# Side-chain edits in a minibinder against a teleost LRAT domain-containing protein

The target was an LRAT domain-containing protein from Teleostei.

Target sequence: MKSHLKERSLRSPRPLLSNPRPCVQTHSRTQLFPGDIVEYPRNKYFSHFAVYYGERDGVAYVAHLTCRDSDSKLPLFGRALRSEVKLDPLELLGKKYKVSNMLDDSFSVRDFYGAVKPDIDQLIGRQLTFDILFHNSEHQATLLRYGVKKSQQIERIYAHIQPAWKNLFEEKQL

Starting binder sequence: QIYTKEEFLRALDSLEDFLKDVNEDDGEKIKELKKLFAEARREVRKSSPEDREEVFREALNDILFFAQ

Here is the predicted structure of the unmutated complex.
């Protein structure tokens, strides 16, 4: 029985730079497992979120909700944007990323091969609607891994504005 | 609970301060955010009581999409 290359000889090439950034975790010591939520910071507060899909021909892929709009002009009226779930190479989305399974203690984790992967595969190529408040990349990632739409980054904004306002951001009952 | 215009405008002020901090190193983004907040305040000020909540939600959607 082989131990199957536990050294992982190693999934990533050596960084080209001689002095990696001290605060950047280019490669976590934690191995990625299919279904892990991967977080890519954009700025001090917001991140892009994806789900680790696995390797194909030695390349690691993630599934993520992303906009189809190739034009940088975005609607100003809050309307939904055309989007889709795509498979992209893990490192194409960014060099800085971390595992962000923050809801594992709150929700059941769906089986990757029995549930998550089939859902991803069914979504590929389908047009979806993006809505920063109700269906952003974090919502899609939590929907896949946990079966619930939840965005902590949006919920924290509601808390910063005023606790009394968070009912305004729940879906309408009509 | 019915919210006044002043309550919504105060929420926009708080959100603007937060987002300026989040984007403090990007002067062009802060400049665009200022325009978005000015538009949001104008829409809230001219909103009717029955439309105000939806007007605020739409403005918030635009602002947060840009700011992410």
């Amino acid at each position: 029985m082989k131990s199957h290359l536990k050294e992982r000889s190693l999934r990533s090439p050596r960084p080209l730079l001689s002095n990696p950034r001290p605060c950047v975790q280019t490669h976590s010591r934690t191995q990625l497992f299919p279904g892990d939520i991967v977080e890519y910071p954009r700025n001090k507060y917001f991140s892009h979120f994806a789900v680790y899909y696995g390797e194909r021909d030695g390349v690691a892929y993630v599934a993520h909700l992303t906009c189809r709009d190739s034009d940088s002009k975005l609607p100003l009226f809050g309307r939904a944007l055309r989007s889709e779930v795509k498979l992209d190479p893990l490192e194409l989305l960014g060099k800085k990323y971390k595992v962000s399974n923050m809801l594992d203690d709150s929700f059941s984790v769906r089986d990757f091969y029995g549930a998550v992967k089939p859902d991803i595969d069914q979504l590929i190529g389908r047009q979806l609607t993006f809505d920063i408040l109700f269906h952003n990349s974090e919502h899609q990632a939590t929907l896949l891994r946990y079966g619930v739409k939840k965005s902590q980054q949006i919920e924290r904004i509601y808390a910063h504005i005023q606790p009394a306002w968070k009912n305004l951001f729940e879906e309408k009952q009509l | 609970q019915i919210y006044t215009k002043e309550e919504f405008l105060r929420a926009l002020d708080s959100l603007e301060d937060f987002l300026k901090d989040v984007n403090e190193d990007d002067g062009e983004k802060i400049k665009e955010l200022k325009k978005l907040f000015a538009e949001a305040r104008r829409e809230v000020r001219k909103s009717s009581p029955e439309d105000r909540e939806e007007v605020f939600r739409e403005a918030l959607n635009d602002i947060l999409f840009f700011a992410q």

All structures and binding effects described here were computed, and none was measured experimentally.

## R57F and L64Q

The first variant combined R57F and L64Q in binder helix 3, and predicted binding was far weaker. Originally, R57 lay against target F134, and L64 against target I132 and I157. The variant could not be placed reliably, leaving its contacts unknown, although polar glutamine plausibly suited the two isoleucines poorly. The starting design remained the current lead.

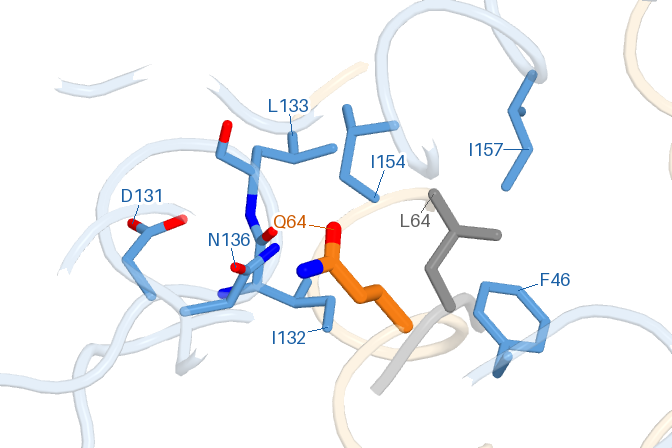
L64Q overlaid on the earlier design's pose, with the old side chain gray, the new one orange and target residues, including I132 and I157, blue. Here and below, any dashes link polar atoms that lie close in one sampled model; the description keeps to bonds found in a majority of the models.

## Y3W and F65K

Pairing Y3W, in the N-terminal loop, with F65K, in helix 3, was expected to reduce affinity greatly. Tryptophan kept tyrosine's contact with target W165, but lost target L168 and the hydrogen bond to the target's A164 backbone. F65 had nestled among target C67, L74, L81 and F130, whereas lysine reached only C67. A charge probably fitted this nonpolar patch badly. Neither edit was kept.

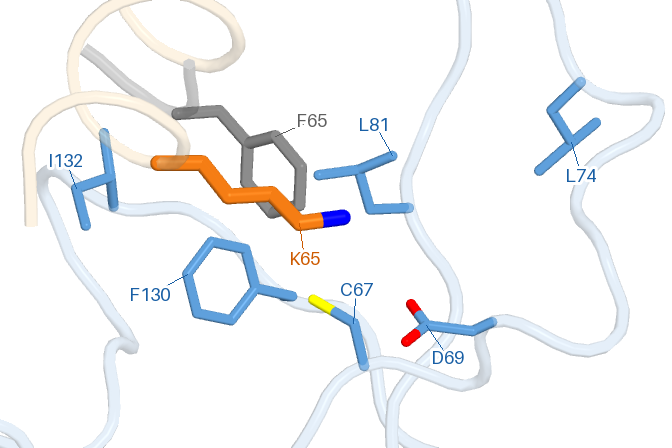
F65K beside target C67, L74, L81 and F130.

## L60V and F65L

Computed binding went down with L60V and F65L, so both helix 3 edits were dropped. Position 60 exchanged target F169 for L133, while leucine at 65 held target L81 and F130 but lost C67 and L74. Both side chains stayed hydrophobic, suggesting that size or shape also mattered.

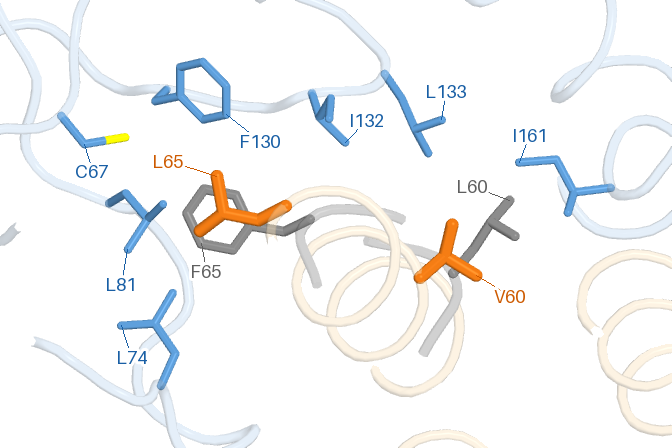
F65L and L60V with target C67, L81, F130 and L133.

## Y3W and L64I

Y3W with L64I was predicted to be damaging and was not retained. Tryptophan touched target W165 and L168 but again lacked the hydrogen bond to A164. Isoleucine preserved leucine's contacts with target I132 and I157 and added F46. The missing bond, or the lower helix propensity of a β-branched residue, may have outweighed that gain.

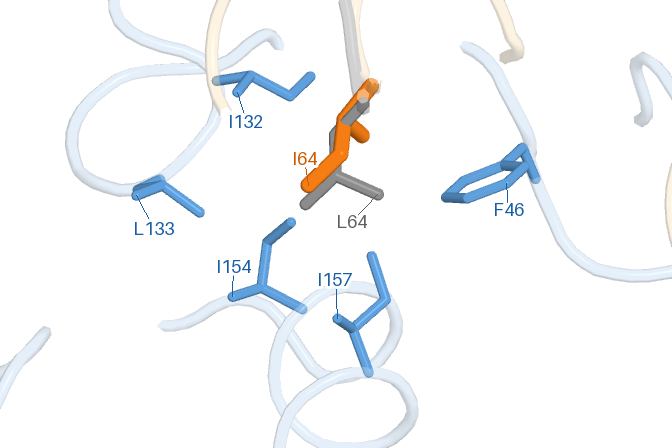
L64I among target F46, I132 and I157.

## F8A and F65Q

Predicted binding was reduced by F8A, in helix 1, together with F65Q, and the current lead stood. Alanine gave up the ring's contacts with target W165 and L168, and glutamine at 65 retained only target L81 and F130. Removing aromatic surface at either site could have explained the decline.

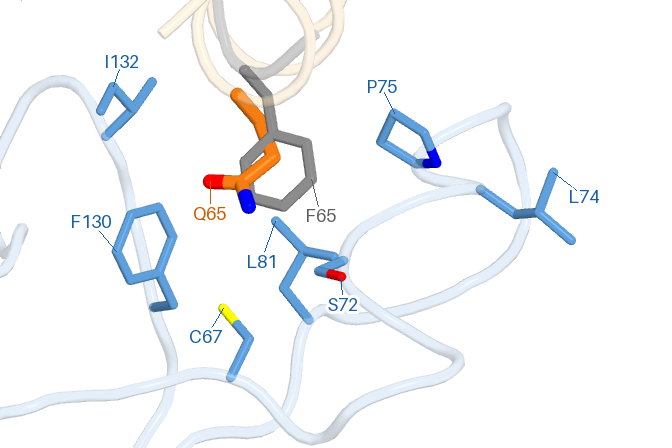
F65Q near target C67, L74, L81 and F130.

## F18Y and E53L

With F18Y in helix 1 and E53L in helix 3, predicted binding was improved, and this variant became the current lead. Tyrosine stayed against target Y45 and H160, added I157 and formed a backbone-mediated hydrogen bond with Y45. Leucine kept glutamate's contact with target L168 and also reached F169, plausibly matching these nonpolar neighbors better than a carboxylate. Neither edit was tested alone.

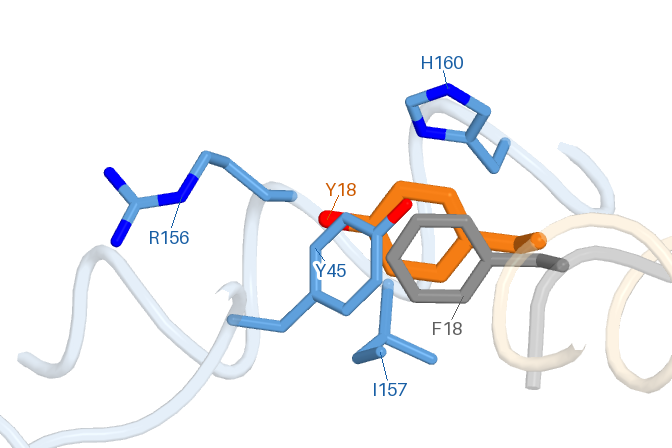
F18Y with target Y45, R156, I157 and H160.

## L15F and E54D

Computed binding fell sharply when L15F and E54D were added, and both were discarded. In helix 1, phenylalanine met the same target residues as leucine, I157 and I161. In helix 3, the shorter aspartate lost glutamate's salt bridge to target K172. Binder R57 also lost its bridge to target D131, and binder Y18 its hydrogen bond, perhaps reflecting a shifted fit.

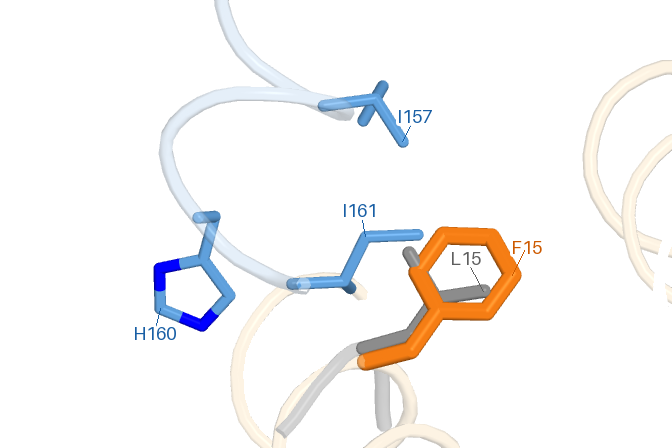
L15F beside target I157, H160 and I161.

## D21E and R57M

The variant carrying D21E and R57M had much weaker predicted binding and was set aside. D21, late in helix 1, had formed a salt bridge with target K44 and a hydrogen bond with Y45; the longer glutamate merely grazed Y45. Methionine lay against target F134, F169 and K172 but could not reproduce arginine's bridge to D131. Lost polar interactions at either site may have contributed.

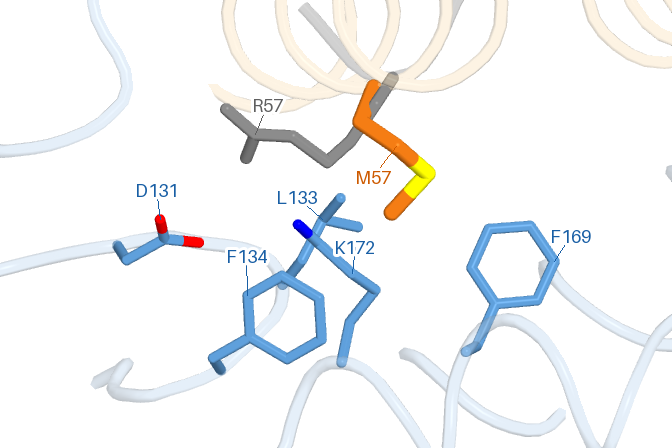
R57M with target D131, F134, F169 and K172.

## Y3P and V22A

Y3P and V22A together were expected to enhance affinity, and both joined the current lead. Proline preserved the loop's contacts with target W165 and L168. At the end of helix 1, alanine relinquished valine's contact with target N43, kept Y45 and F46, and gained a hydrogen bond between its backbone and that of K44. Binder N23 now hydrogen-bonded to target N43. The smaller side chain may have allowed a closer approach, although proline's share could not be separated.

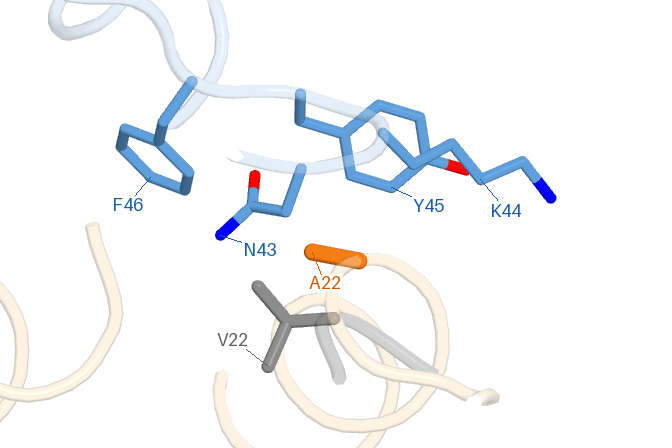
V22A alongside target N43, K44, Y45 and F46.

## A11D and Q68M

Predicted binding was weaker with A11D and Q68M, and neither was carried forward. In helix 1, aspartate replaced alanine's packing against target W165 with hydrogen bonds to Q162 and W165. The C-terminal methionine lost glutamine's hydrogen bond to target R42 while gaining contacts with I132, Q153 and I154. Partly burying the aspartate's charge may have cost more than the new contacts returned.

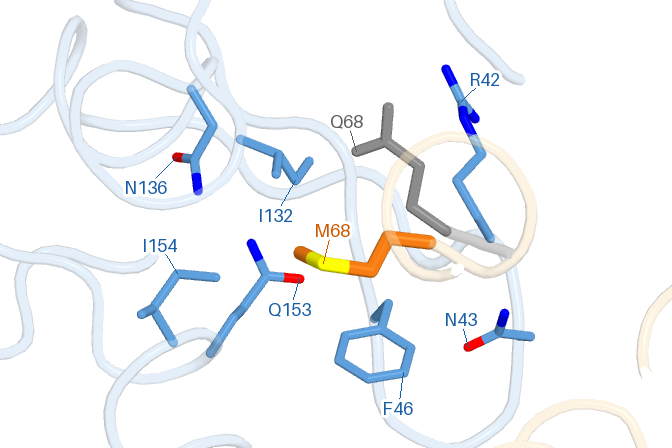
Q68M among target R42, F46, I132, Q153 and I154.

## L60Q and L64F

L60Q with L64F was predicted to be severely damaging, leaving the current lead unchanged. Position 60 moved from target L133 to I132, and phenylalanine at 64 added target F46 to I132 and I157. An amide in hydrophobic surroundings, or crowding by the larger ring, could have been responsible.

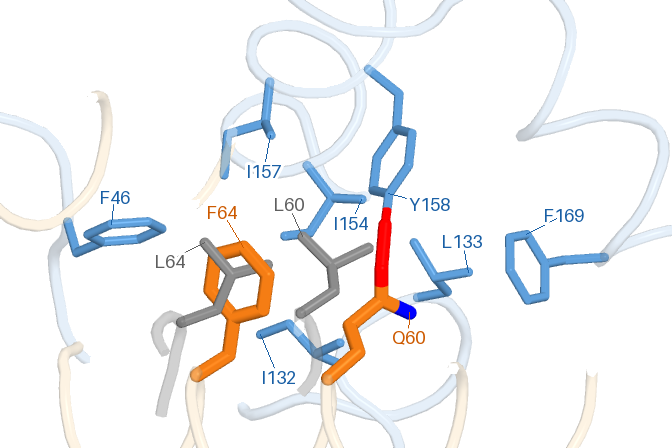
L64F and L60Q with target F46, I132, L133 and I157.

## R57Q and E58Q

The neighboring helix 3 edits R57Q and E58Q left predicted binding essentially unchanged and were not adopted. Glutamine at 57 lost the salt bridge to target D131 but kept contacts with F169 and K172 and a hydrogen bond to the E170 backbone. Position 58, previously without a steady partner, touched target G78. The bridge thus seemed dispensable, perhaps because repulsion between arginine and target K172 disappeared with it.

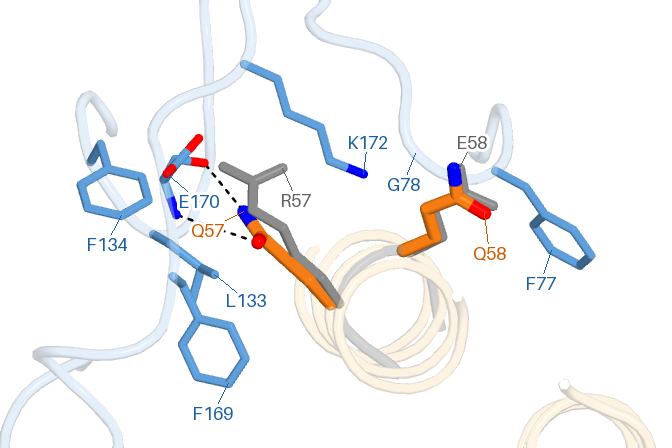
R57Q and E58Q near target G78, F169, E170 and K172.

## P3V and D62W

Computed binding went down for P3V with D62W, and the pair was rejected. Valine retained target W165 but lost L168. In helix 3, aspartate had only brushed target P75 and L76, whereas tryptophan covered these along with F77, R79 and L81 and made hydrogen bonds to the target backbone. Losses elsewhere, including the bridge from binder E54 to target K172, may have offset this larger footprint.

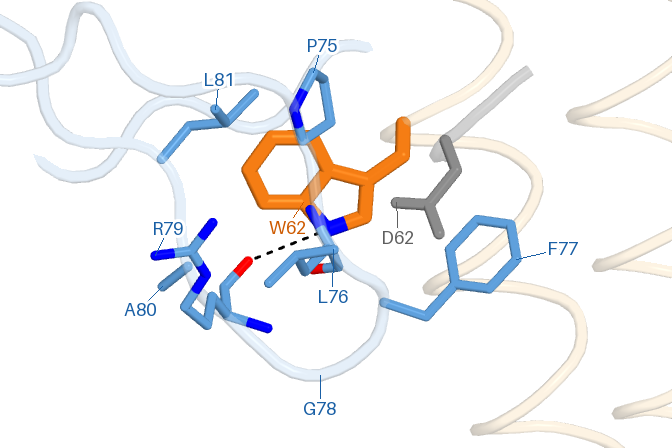
D62W against target P75, L76, F77, R79 and L81.

## L53V and R57P

L53V and R57P were expected to reduce affinity substantially and were not kept. Valine held target L168 but no longer reached F169. Proline touched only target F169, surrendering arginine's interactions with D131, E170 and K172. Lacking a backbone amide hydrogen, it may also have destabilized helix 3.

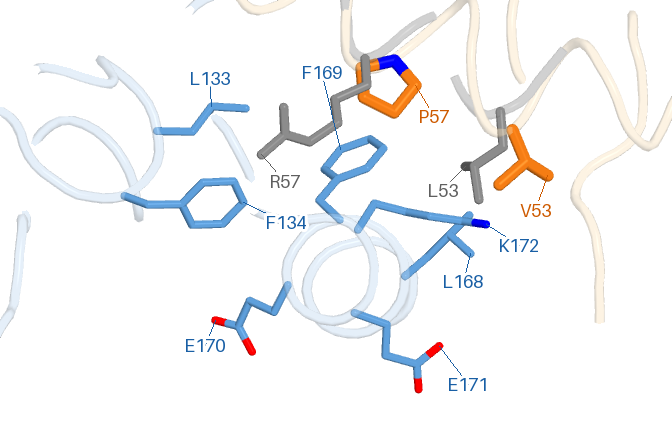
R57P and L53V with target L168, F169, E170 and K172.

## Y18F and R57Y

Combining the reversion Y18F with R57Y reduced predicted binding, so the current lead was retained. Phenylalanine kept tyrosine's partners and added target F46 and R156. Tyrosine at 57 hydrogen-bonded to target D131 and lay against L133, F134 and F169, but lost the bond to the E170 backbone. Since glutamine had preserved that bond, a flexible polar residue may have suited this site better than a ring.

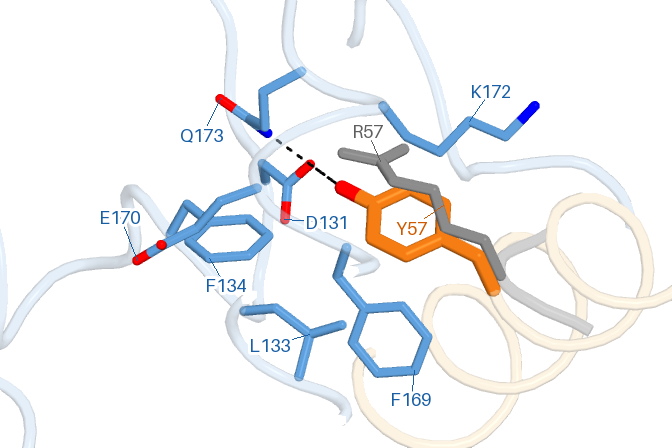
R57Y beside target D131, L133, F134, F169 and E170.

## P3F and D62L

Predicted binding was weaker after P3F and D62L, and neither edit was adopted. Phenylalanine added target A164 to W165 and L168, and leucine settled against target L76 and L81, where aspartate had made little contact. However, binder E54 lost its bridge to target K172, and binder R57 its bond to target E170, possibly outweighing the added packing.

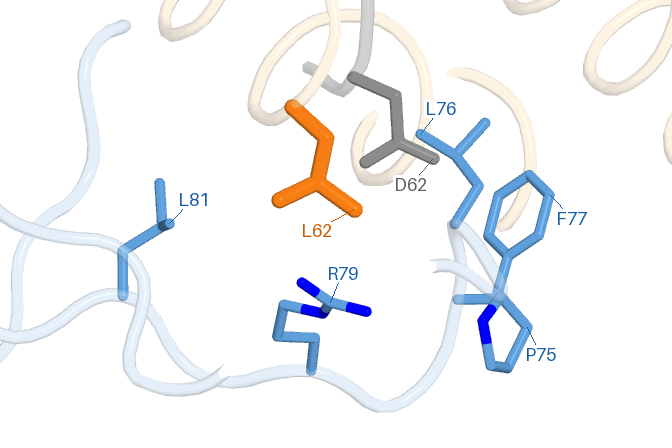
D62L near target P75, L76, F77 and L81.

## The final design and what the predictions favored

The best design carried Y3P, F18Y, V22A and E53L, and its predicted binding was far stronger than that of the starting design, with a confidently modelled interface.

Final binder sequence: QIPTKEEFLRALDSLEDYLKDANEDDGEKIKELKKLFAEARREVRKSSPEDRLEVFREALNDILFFAQ

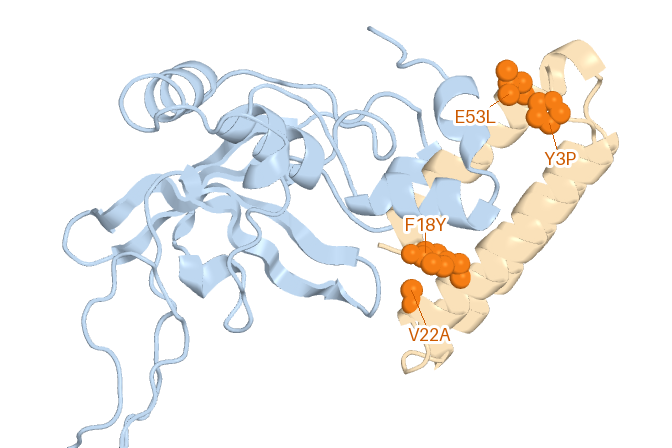
The final complex, with the target pale blue, the binder pale orange and side chains differing from the start as orange spheres.

Because edits came in pairs, preferences at single positions remained inferences. The predictions favored a hydrophobic face across binder helices 1 and 3: phenylalanine at 8 against target W165, phenylalanine at 65 against target C67, L81 and F130, and tyrosine at 18 against target Y45 and H160. Leucine suited binder positions 15, 60 and 64, which together covered target I132, L133, I157 and I161, and position 53, beside target L168 and F169. Proline fitted loop position 3, and a small residue at 22 suited the target backbone near K44.

Around this face, the predictions favored binder D21 facing target K44 and Y45, binder E54 reaching target K172, binder Q68 bonding to target R42, and arginine or glutamine at 57. They disfavored variants with nonpolar or aromatic residues at 57, polar residues at 60, 64 or 65, larger rings at 15 or 64, a charge at 11, or hydrophobic bulk at 62, even when these added contacts.